The target was the acyl-CoA thioester hydrolase YbgC from Alphaproteobacteria.

Target sequence: MTNRAPEHLHLVRVYYEDTDAGGVVYYSNYLGFAERARAELLRDSGIDQRTLLAKRGLMFAVRRCEAEYLKPGRLDDMLEVYSRCLEVKGASFLLEQLVKCTGETLVEMKVRLVCMKVDGRPTRLPEKLRKSLDGLLHAR

Starting minibinder sequence: MSSFFDSPDARFEVELEYPDGGKEVVEVVSYEELLELLRKLPSGIRIRVIILPKPKNFSKKLWEELDEIDR

Here is the predicted structure of the unmutated complex.
Amino acid sequence: MTNRAPEHLHLVRVYYEDTDAGGVVYYSNYLGFAERARAELLRDSGIDQRTLLAKRGLMFAVRRCEAEYLKPGRLDDMLEVYSRCLEVKGASFLLEQLVKCTGETLVEMKVRLVCMKVDGRPTRLPEKLRKSLDGLLHAR
Amino acid sequence: MSSFFDSPDARFEVELEYPDGGKEVVEVVSYEELLELLRKLPSGIRIRVIILPKPKNFSKKLWEELDEIDR
Repeated sequence: MTNRAPEHLHLVRVYYEDTDAGGVVYYSNYLGFAERARAELLRDSGIDQRTLLAKRGLMFAVRRCEAEYLKPGRLDDMLEVYSRCLEVKGASFLLEQLVKCTGETLVEMKVRLVCMKVDGRPTRLPEKLRKSLDGLLHAR
Repeated sequence: MSSFFDSPDARFEVELEYPDGGKEVVEVVSYEELLELLRKLPSGIRIRVIILPKPKNFSKKLWEELDEIDR
């Protein structure tokens, strides 16, 4: 599995709106960057979240998120959000998301997502997503 | 936007490590409080945020259903 780490990459340019007066990215904005990266990972796996909600009444929610802030990002940085799958279960999956800049890791996150019906009850992952994530987890 | 972050069922443990080695754990019970806390923190503080479900009545049944599906 390990020689090829199947990672998804999402790029984010840091703008003034993302930073405090000193040009340092607000810690909370990294959660938003990571969420956007997850949305793109889902899209690449064949999941359009708008369609999933509208057609099947399903959505994803964060069950648990751990974020460790190591180094600051700054105005005009090009951030690289790397996402990889660590675990796939029946209704949930675990992602590692790393925010990097010029080879340095700024933020490390582990995020467990759960597929839920609109009434808030968990349900099985869409088969297309489960197979995509399972294949990535078990890929050579 | 994540529905769990906005959920009334979520609580947040924020672990702070200051440059002098001092440590602090702060619990906030809403996403709005989390954002306000994180926005005000200066640089140089090591921060770990753990987002957890609130206690037991509603969350316990929900997570038992999740555990069953994930078995």

All structures and binding effects described here were predicted by computation, and none was measured in a laboratory.

In round 1, the F4L+L38V+E65D variant's predicted grip on the target was looser than that of the starting design. In the starting binder, loop residue F4 rested on target V62, L38 in helix 1 lay against target Y27 and S28, and E65 in helix 2 formed a salt bridge with target R121. The variant could not be placed reliably on the target, and no single mutation could be blamed. The starting design remained the current lead.

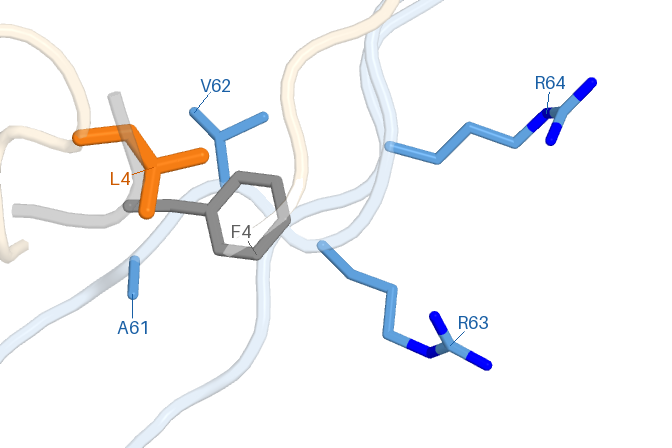
F4L overlaid on the earlier pose near target A61, V62, R63 and R64, with the old side chain gray, the new one orange and target residues blue. Each close-up shows one of several predicted models, with close polar atoms joined by dashes; only those that persist from model to model count as bonds in the text.

Round 2 gave the binder I69L, and the modelled complex was about as stable as before. In helix 2, leucine kept isoleucine's contacts with target A91, P122 and T123 but not G90 and R124, suggesting that these last were dispensable. The mutation was not kept.

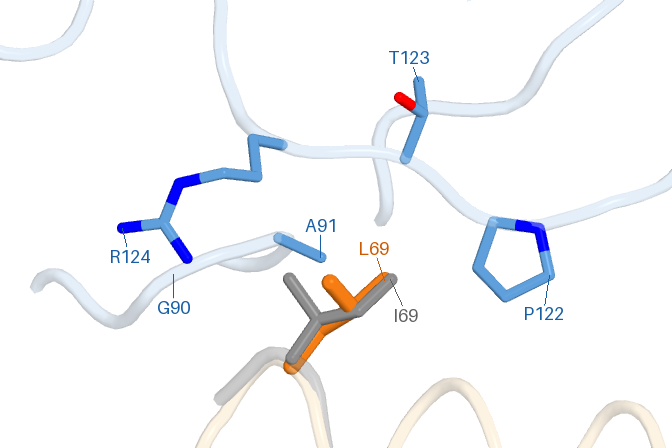
I69L beside target G90, A91, P122, T123 and R124.

In the presence of L38A, in round 3, predicted binding was diminished. No dependable pose emerged, but alanine's lone methyl group probably could not replace leucine against target Y27 and S28. The current lead stood.

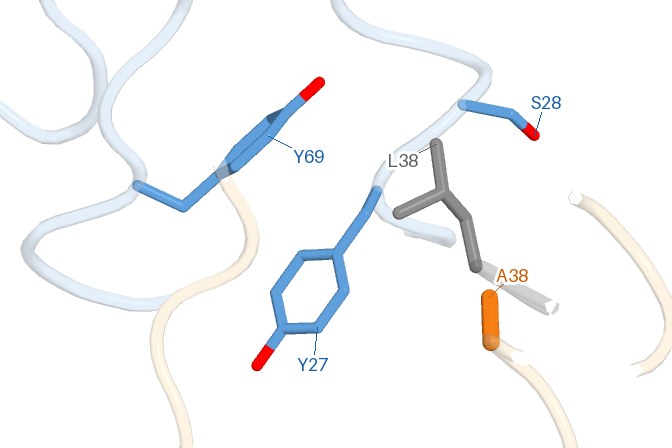
L38A overlaid on the earlier pose, with target Y27, S28 and Y69.

Introduced in round 4, S2T left the computed affinity essentially conserved. Serine and threonine both offer a small hydroxyl side chain, and at this loop position each only grazed target E35. Serine stayed.

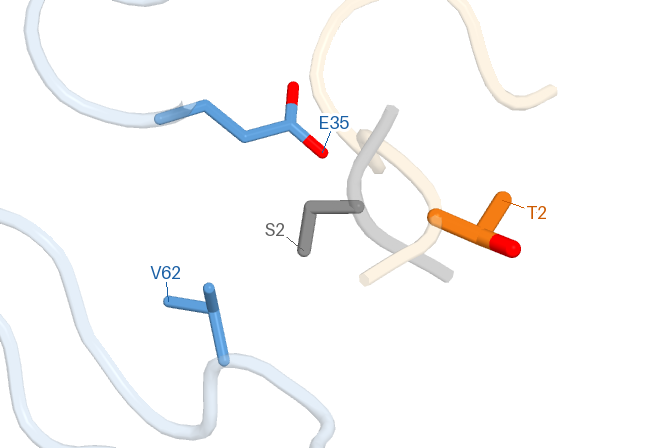
S2T near target E35 and V62.

In round 5, the I51L variant's modelled grip was no tighter or looser than before. In strand 3, isoleucine had rested against target C65 and shared a backbone hydrogen bond with it, whereas leucine leaned on target V62. The new contact may have offset the loss, and the current lead was unchanged.

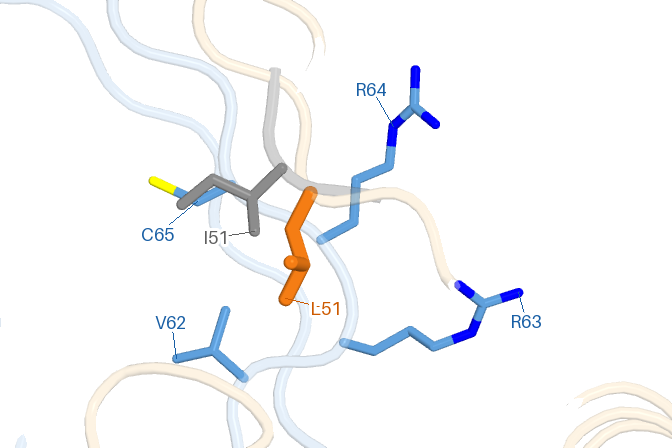
I51L alongside target V62, R63, R64 and C65.

Once the binder acquired E65L in round 6, the complex was expected to be about equally stable. Glutamate had paired with target R121 and touched P122, while leucine hardly reached either. The salt bridge therefore seemed to add little, as is common for charge pairs exposed to water. E65 was retained.

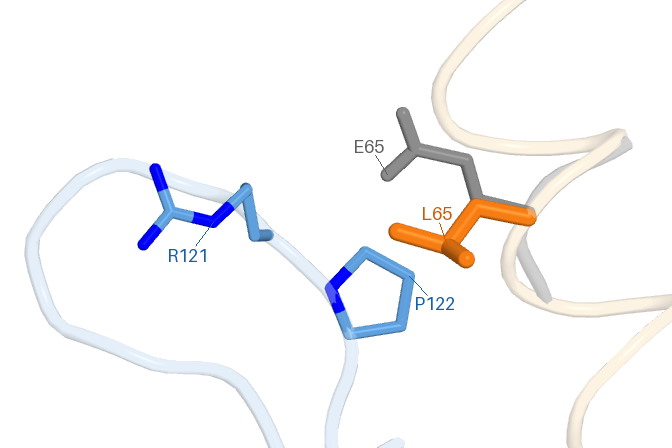
E65L with target R121 and P122.

With L62F+L66V+I69L present in round 7, binding appeared enhanced in the prediction. All three mutations lay in helix 2. Where L62 had met only target R121, the phenylalanine ring spread across target M116, G120, R121 and P122. The smaller V66 kept target V114 and P122 but left R63, and L69 behaved as in round 2. Elsewhere, binder D67 gained a salt bridge to target R63, and binder V49 and F58 reached target Y69 and A61, respectively.

Because I69L alone had been neutral, the broader aromatic contact was a plausible source of the gain, but L62F was never tested separately. The triple mutant became the current lead.

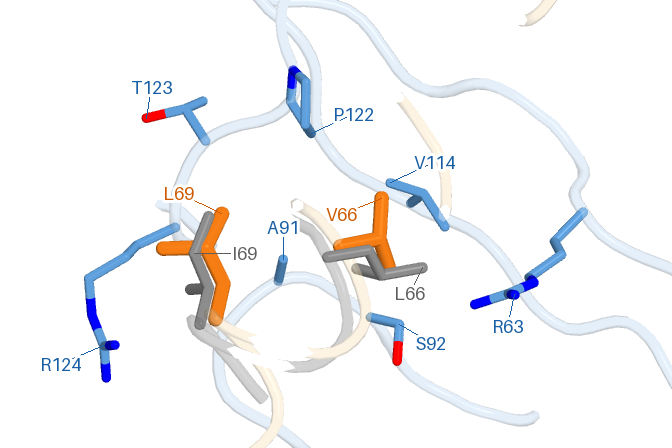
I69L and L66V among target R63, A91, V114, P122 and T123.

Introduced together in round 8, V49W+L52D+F62Y compromised the predicted affinity. In strand 3, W49 lost valine's backbone hydrogen bond to target A67 and its contact with target Y69, and D52 lost leucine's contact with target R64. Binder Y62 held target G120 and P122 but not M116 or R121, and the pose shifted. Bulky tryptophan may have disturbed the pairing of binder and target strands, though its effect was not isolated. All three were discarded.

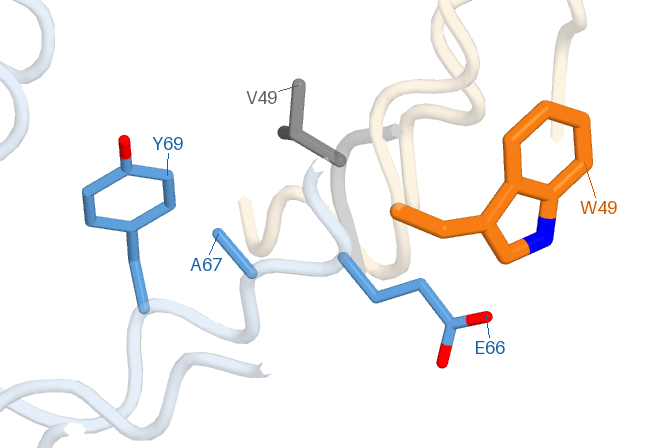
V49W next to target E66, A67 and Y69.

In round 9, the L52V variant's computed grip was far tighter than that of the current lead. The local contacts did not explain this, since leucine in strand 3 had lain against target R64 and valine merely brushed R63 and R64. Near the binder's N terminus, however, S3 gained hydrogen bonds to target E35, R38 and V62, while binder F5 left target L31, V62 and C65. Valine is well suited to strands and may have helped indirectly, by letting this polar network form. L52V was carried forward.

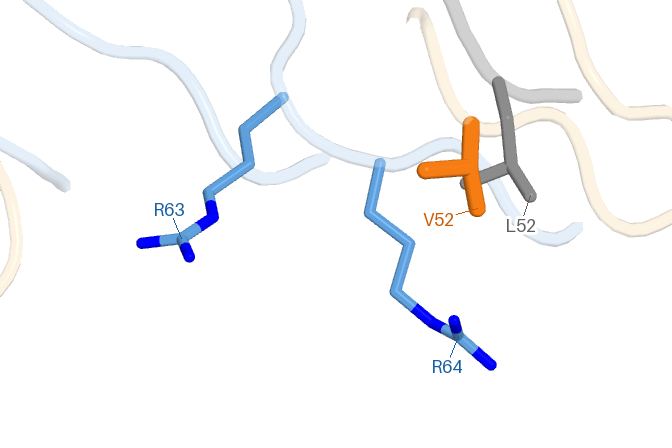
L52V beside target R63 and R64.

After the binder acquired V49I in round 10, the predicted complex was about as stable as before. Isoleucine preserved the backbone bond to target A67 and the contact with target Y69, so an extra methyl group seemed to fit without helping. Binder R48 gained a salt bridge to target E68, to no evident benefit, and valine stayed.

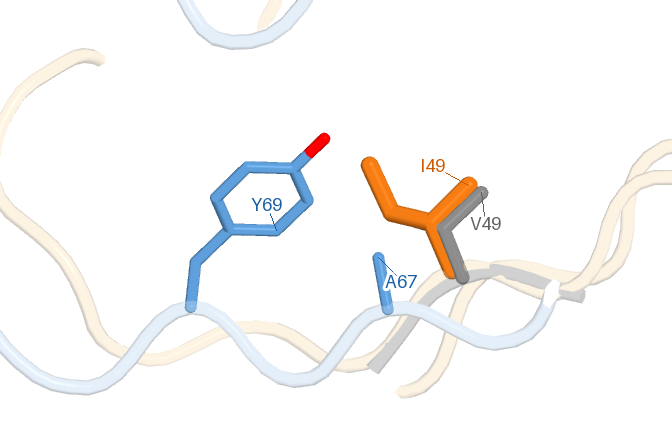
V49I with target A67 and Y69.

In the presence of E65K, in round 11, modelled binding appeared unaffected. Lysine gave up the salt bridge to target R121 but still touched P122. As with E65L, charge seemed to matter little here, and the current lead was kept.

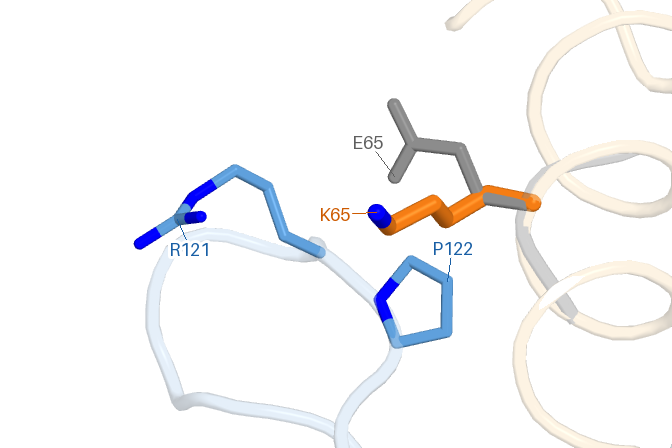
E65K near target R121 and P122.

Introduced in round 12, I51V severely compromised the expected affinity. Valine kept the backbone bond to target C65 but no longer reached target L31, which isoleucine touched in the current lead. Binder F4 lost L31 as well. Since leucine had been tolerated in the starting design, this position probably needed the reach of a longer hydrophobic side chain. I51 was retained.

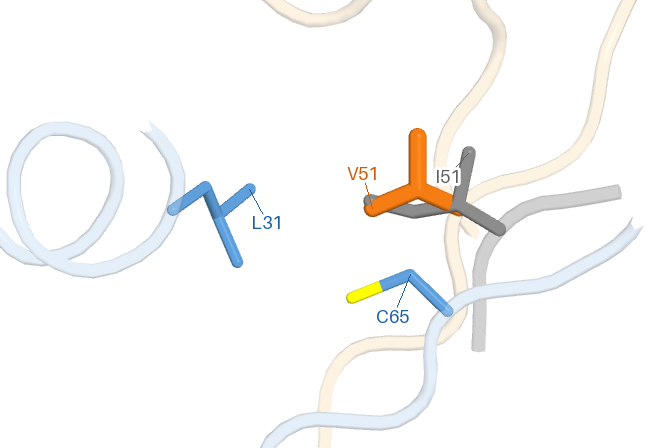
I51V with target L31 and C65.

In round 13, the I45V variant's predicted grip was looser than before. The backbone of this loop residue had hydrogen-bonded to target Y27, but valine made no lasting contact, and binder S3 lost its bonds to target R38 and V62. The isoleucine side chain may have helped hold the loop in position. The mutation was dropped.

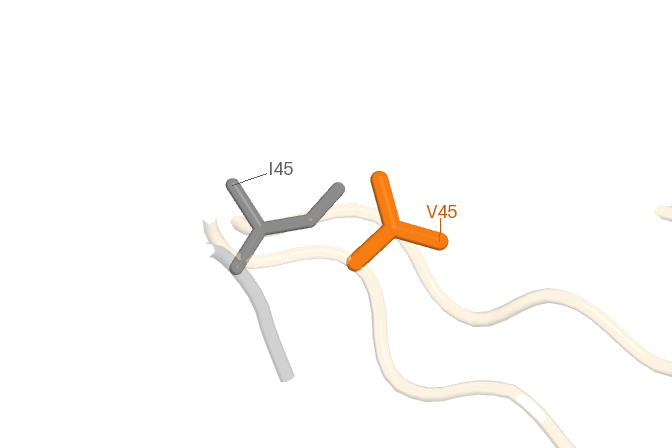
I45V, with the earlier binder superimposed on the new pose.

When the binder took on L38E in round 14, the modelled complex was far less stable. Leucine had nestled against target S28 and L31. Glutamate instead lay along target Y26 and Y27 and hydrogen-bonded to the backbone of Y27 and S28. Binder F4 also left target L31, and binder S3 lost target R38 and V62. The new polar bonds apparently could not make up for these losses, so leucine stayed.

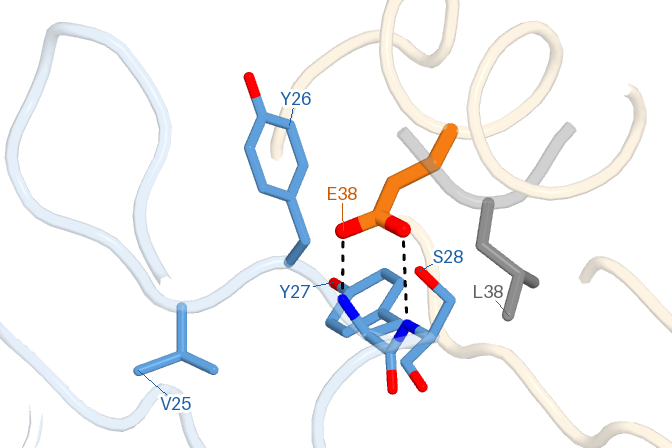
L38E near target V25, Y26, Y27 and S28, with the earlier binder superimposed on the new pose.

With L69Y present in round 15, computed binding appeared unaffected. Tyrosine kept target A91 and T123 and exchanged P122 for R124. Isoleucine, leucine and tyrosine thus all seemed acceptable here, and the current lead did not change.

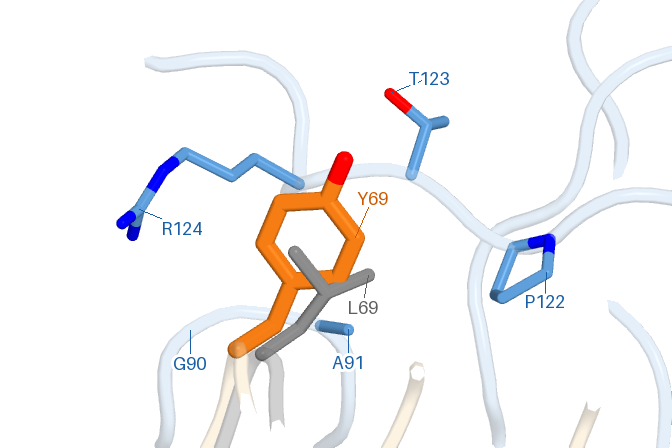
L69Y among target G90, A91, P122, T123 and R124.

Placed in the binder in round 16, S43P sharply reduced the predicted affinity. This loop serine had hydrogen-bonded to target D20 and touched V24, whereas proline made no persistent contact. Binder S3 again lost target R38 and V62, and binder F4 lost target L31. Proline lacks a hydrogen-bond donor and restricts the backbone, and either property could have unseated the loop. S43 was kept.

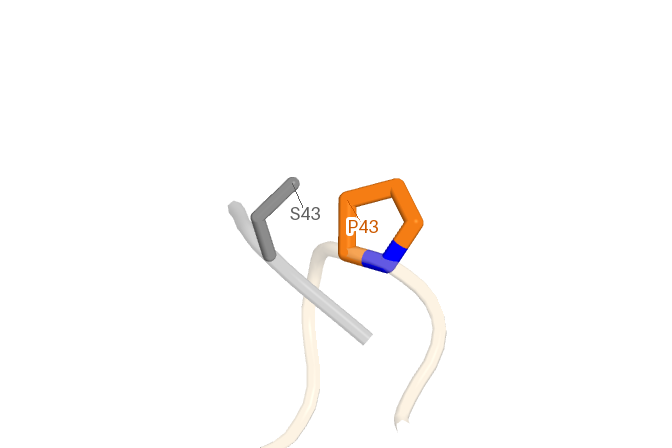
S43P, with the earlier binder overlaid on the new pose.

In round 17, the W63F variant's modelled grip was tighter than before. Both rings lay against target R63 from helix 2, so the contacts differed only elsewhere. Binder N57 gained a hydrogen bond to the backbone of target G120, while binder F62 left target M116 and binder D67 lost its salt bridge to target R63. The smaller ring may have let the neighbouring loop settle closer, although the contacts did not show why the trade was favorable. W63F joined the current lead.

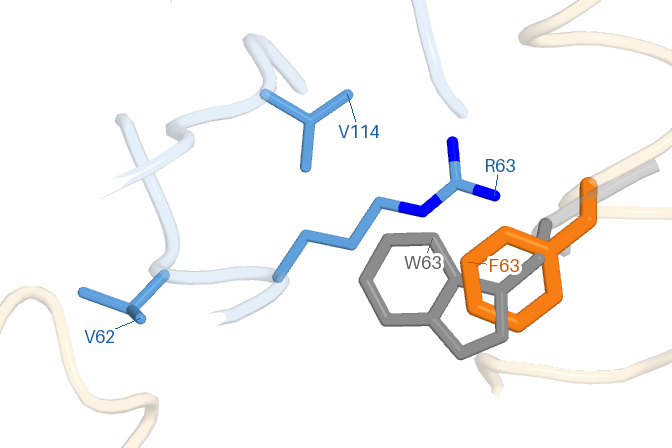
W63F beside target V62, R63 and V114.

Once the binder acquired L38T in round 18, the complex was predicted to be much less stable. Threonine retained target S28 but fell short of L31, and the hydrogen bonds from binder S43 to target D20 and from binder N57 to target G120 disappeared. Like the earlier substitutions here, this pointed to a need for leucine's size and nonpolar character. The mutation was rejected.

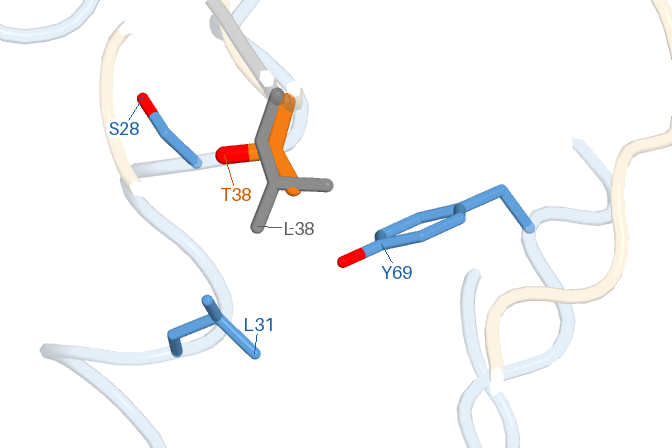
L38T with target S28, L31 and Y69.

In the presence of L34F, in round 19, computed binding was greatly diminished. In helix 1, leucine had only skimmed target L31, and phenylalanine pressed against it. However, binder F4 lost that same residue, while binder M1 and L35 lost target M59 and S28, respectively. The ring may have crowded a patch that was already well filled, and it was not adopted.

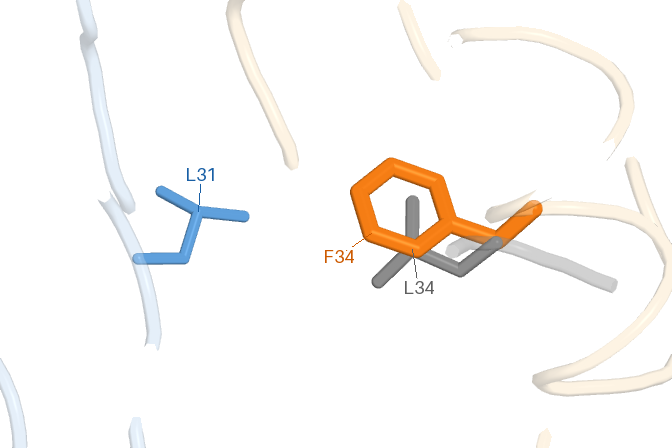
L34F next to target L31.

The best design overall came from round 17. It carried L52V+L62F+W63F+L66V+I69L and was predicted to bind far better than the starting design, with a confidently modelled interface.

Final sequence: MSSFFDSPDARFEVELEYPDGGKEVVEVVSYEELLELLRKLPSGIRIRVIIVPKPKNFSKKFFEEVDELDR

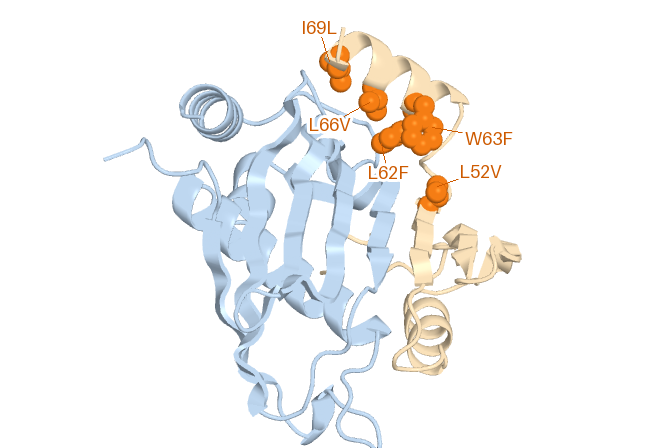
The final complex, with the target pale blue, the binder pale orange and the side chains that differ from the start shown as orange spheres.

For this target, the predictions favored a binder strand whose backbone at I47, V49 and I51 paired with target Y69, A67 and C65. Valine or isoleucine suited binder position 49, and valine at 52 gave the largest predicted gain despite little direct contact. Target L31 was best covered by binder F4, L38 and I51, with full-length aliphatic side chains at the latter two. Polar anchors accompanied this hydrophobic patch: binder S3 bonded to target E35, R38 and V62, binder S43 to target D20, and the backbone of binder I45 to target Y27.

In helix 2, the predictions favored phenylalanine at 63 against target R63, together with the combination of F62, V66 and L69 around target P122, while binder D70 hydrogen-bonded to target G90, A91 and S92. Binder positions 65 and 69 tolerated varied side chains. The changes to avoid in the binder were a small or polar residue at 38, shortening to valine at 45 or 51, proline at 43, phenylalanine at 34 and, less certainly, tryptophan at 49.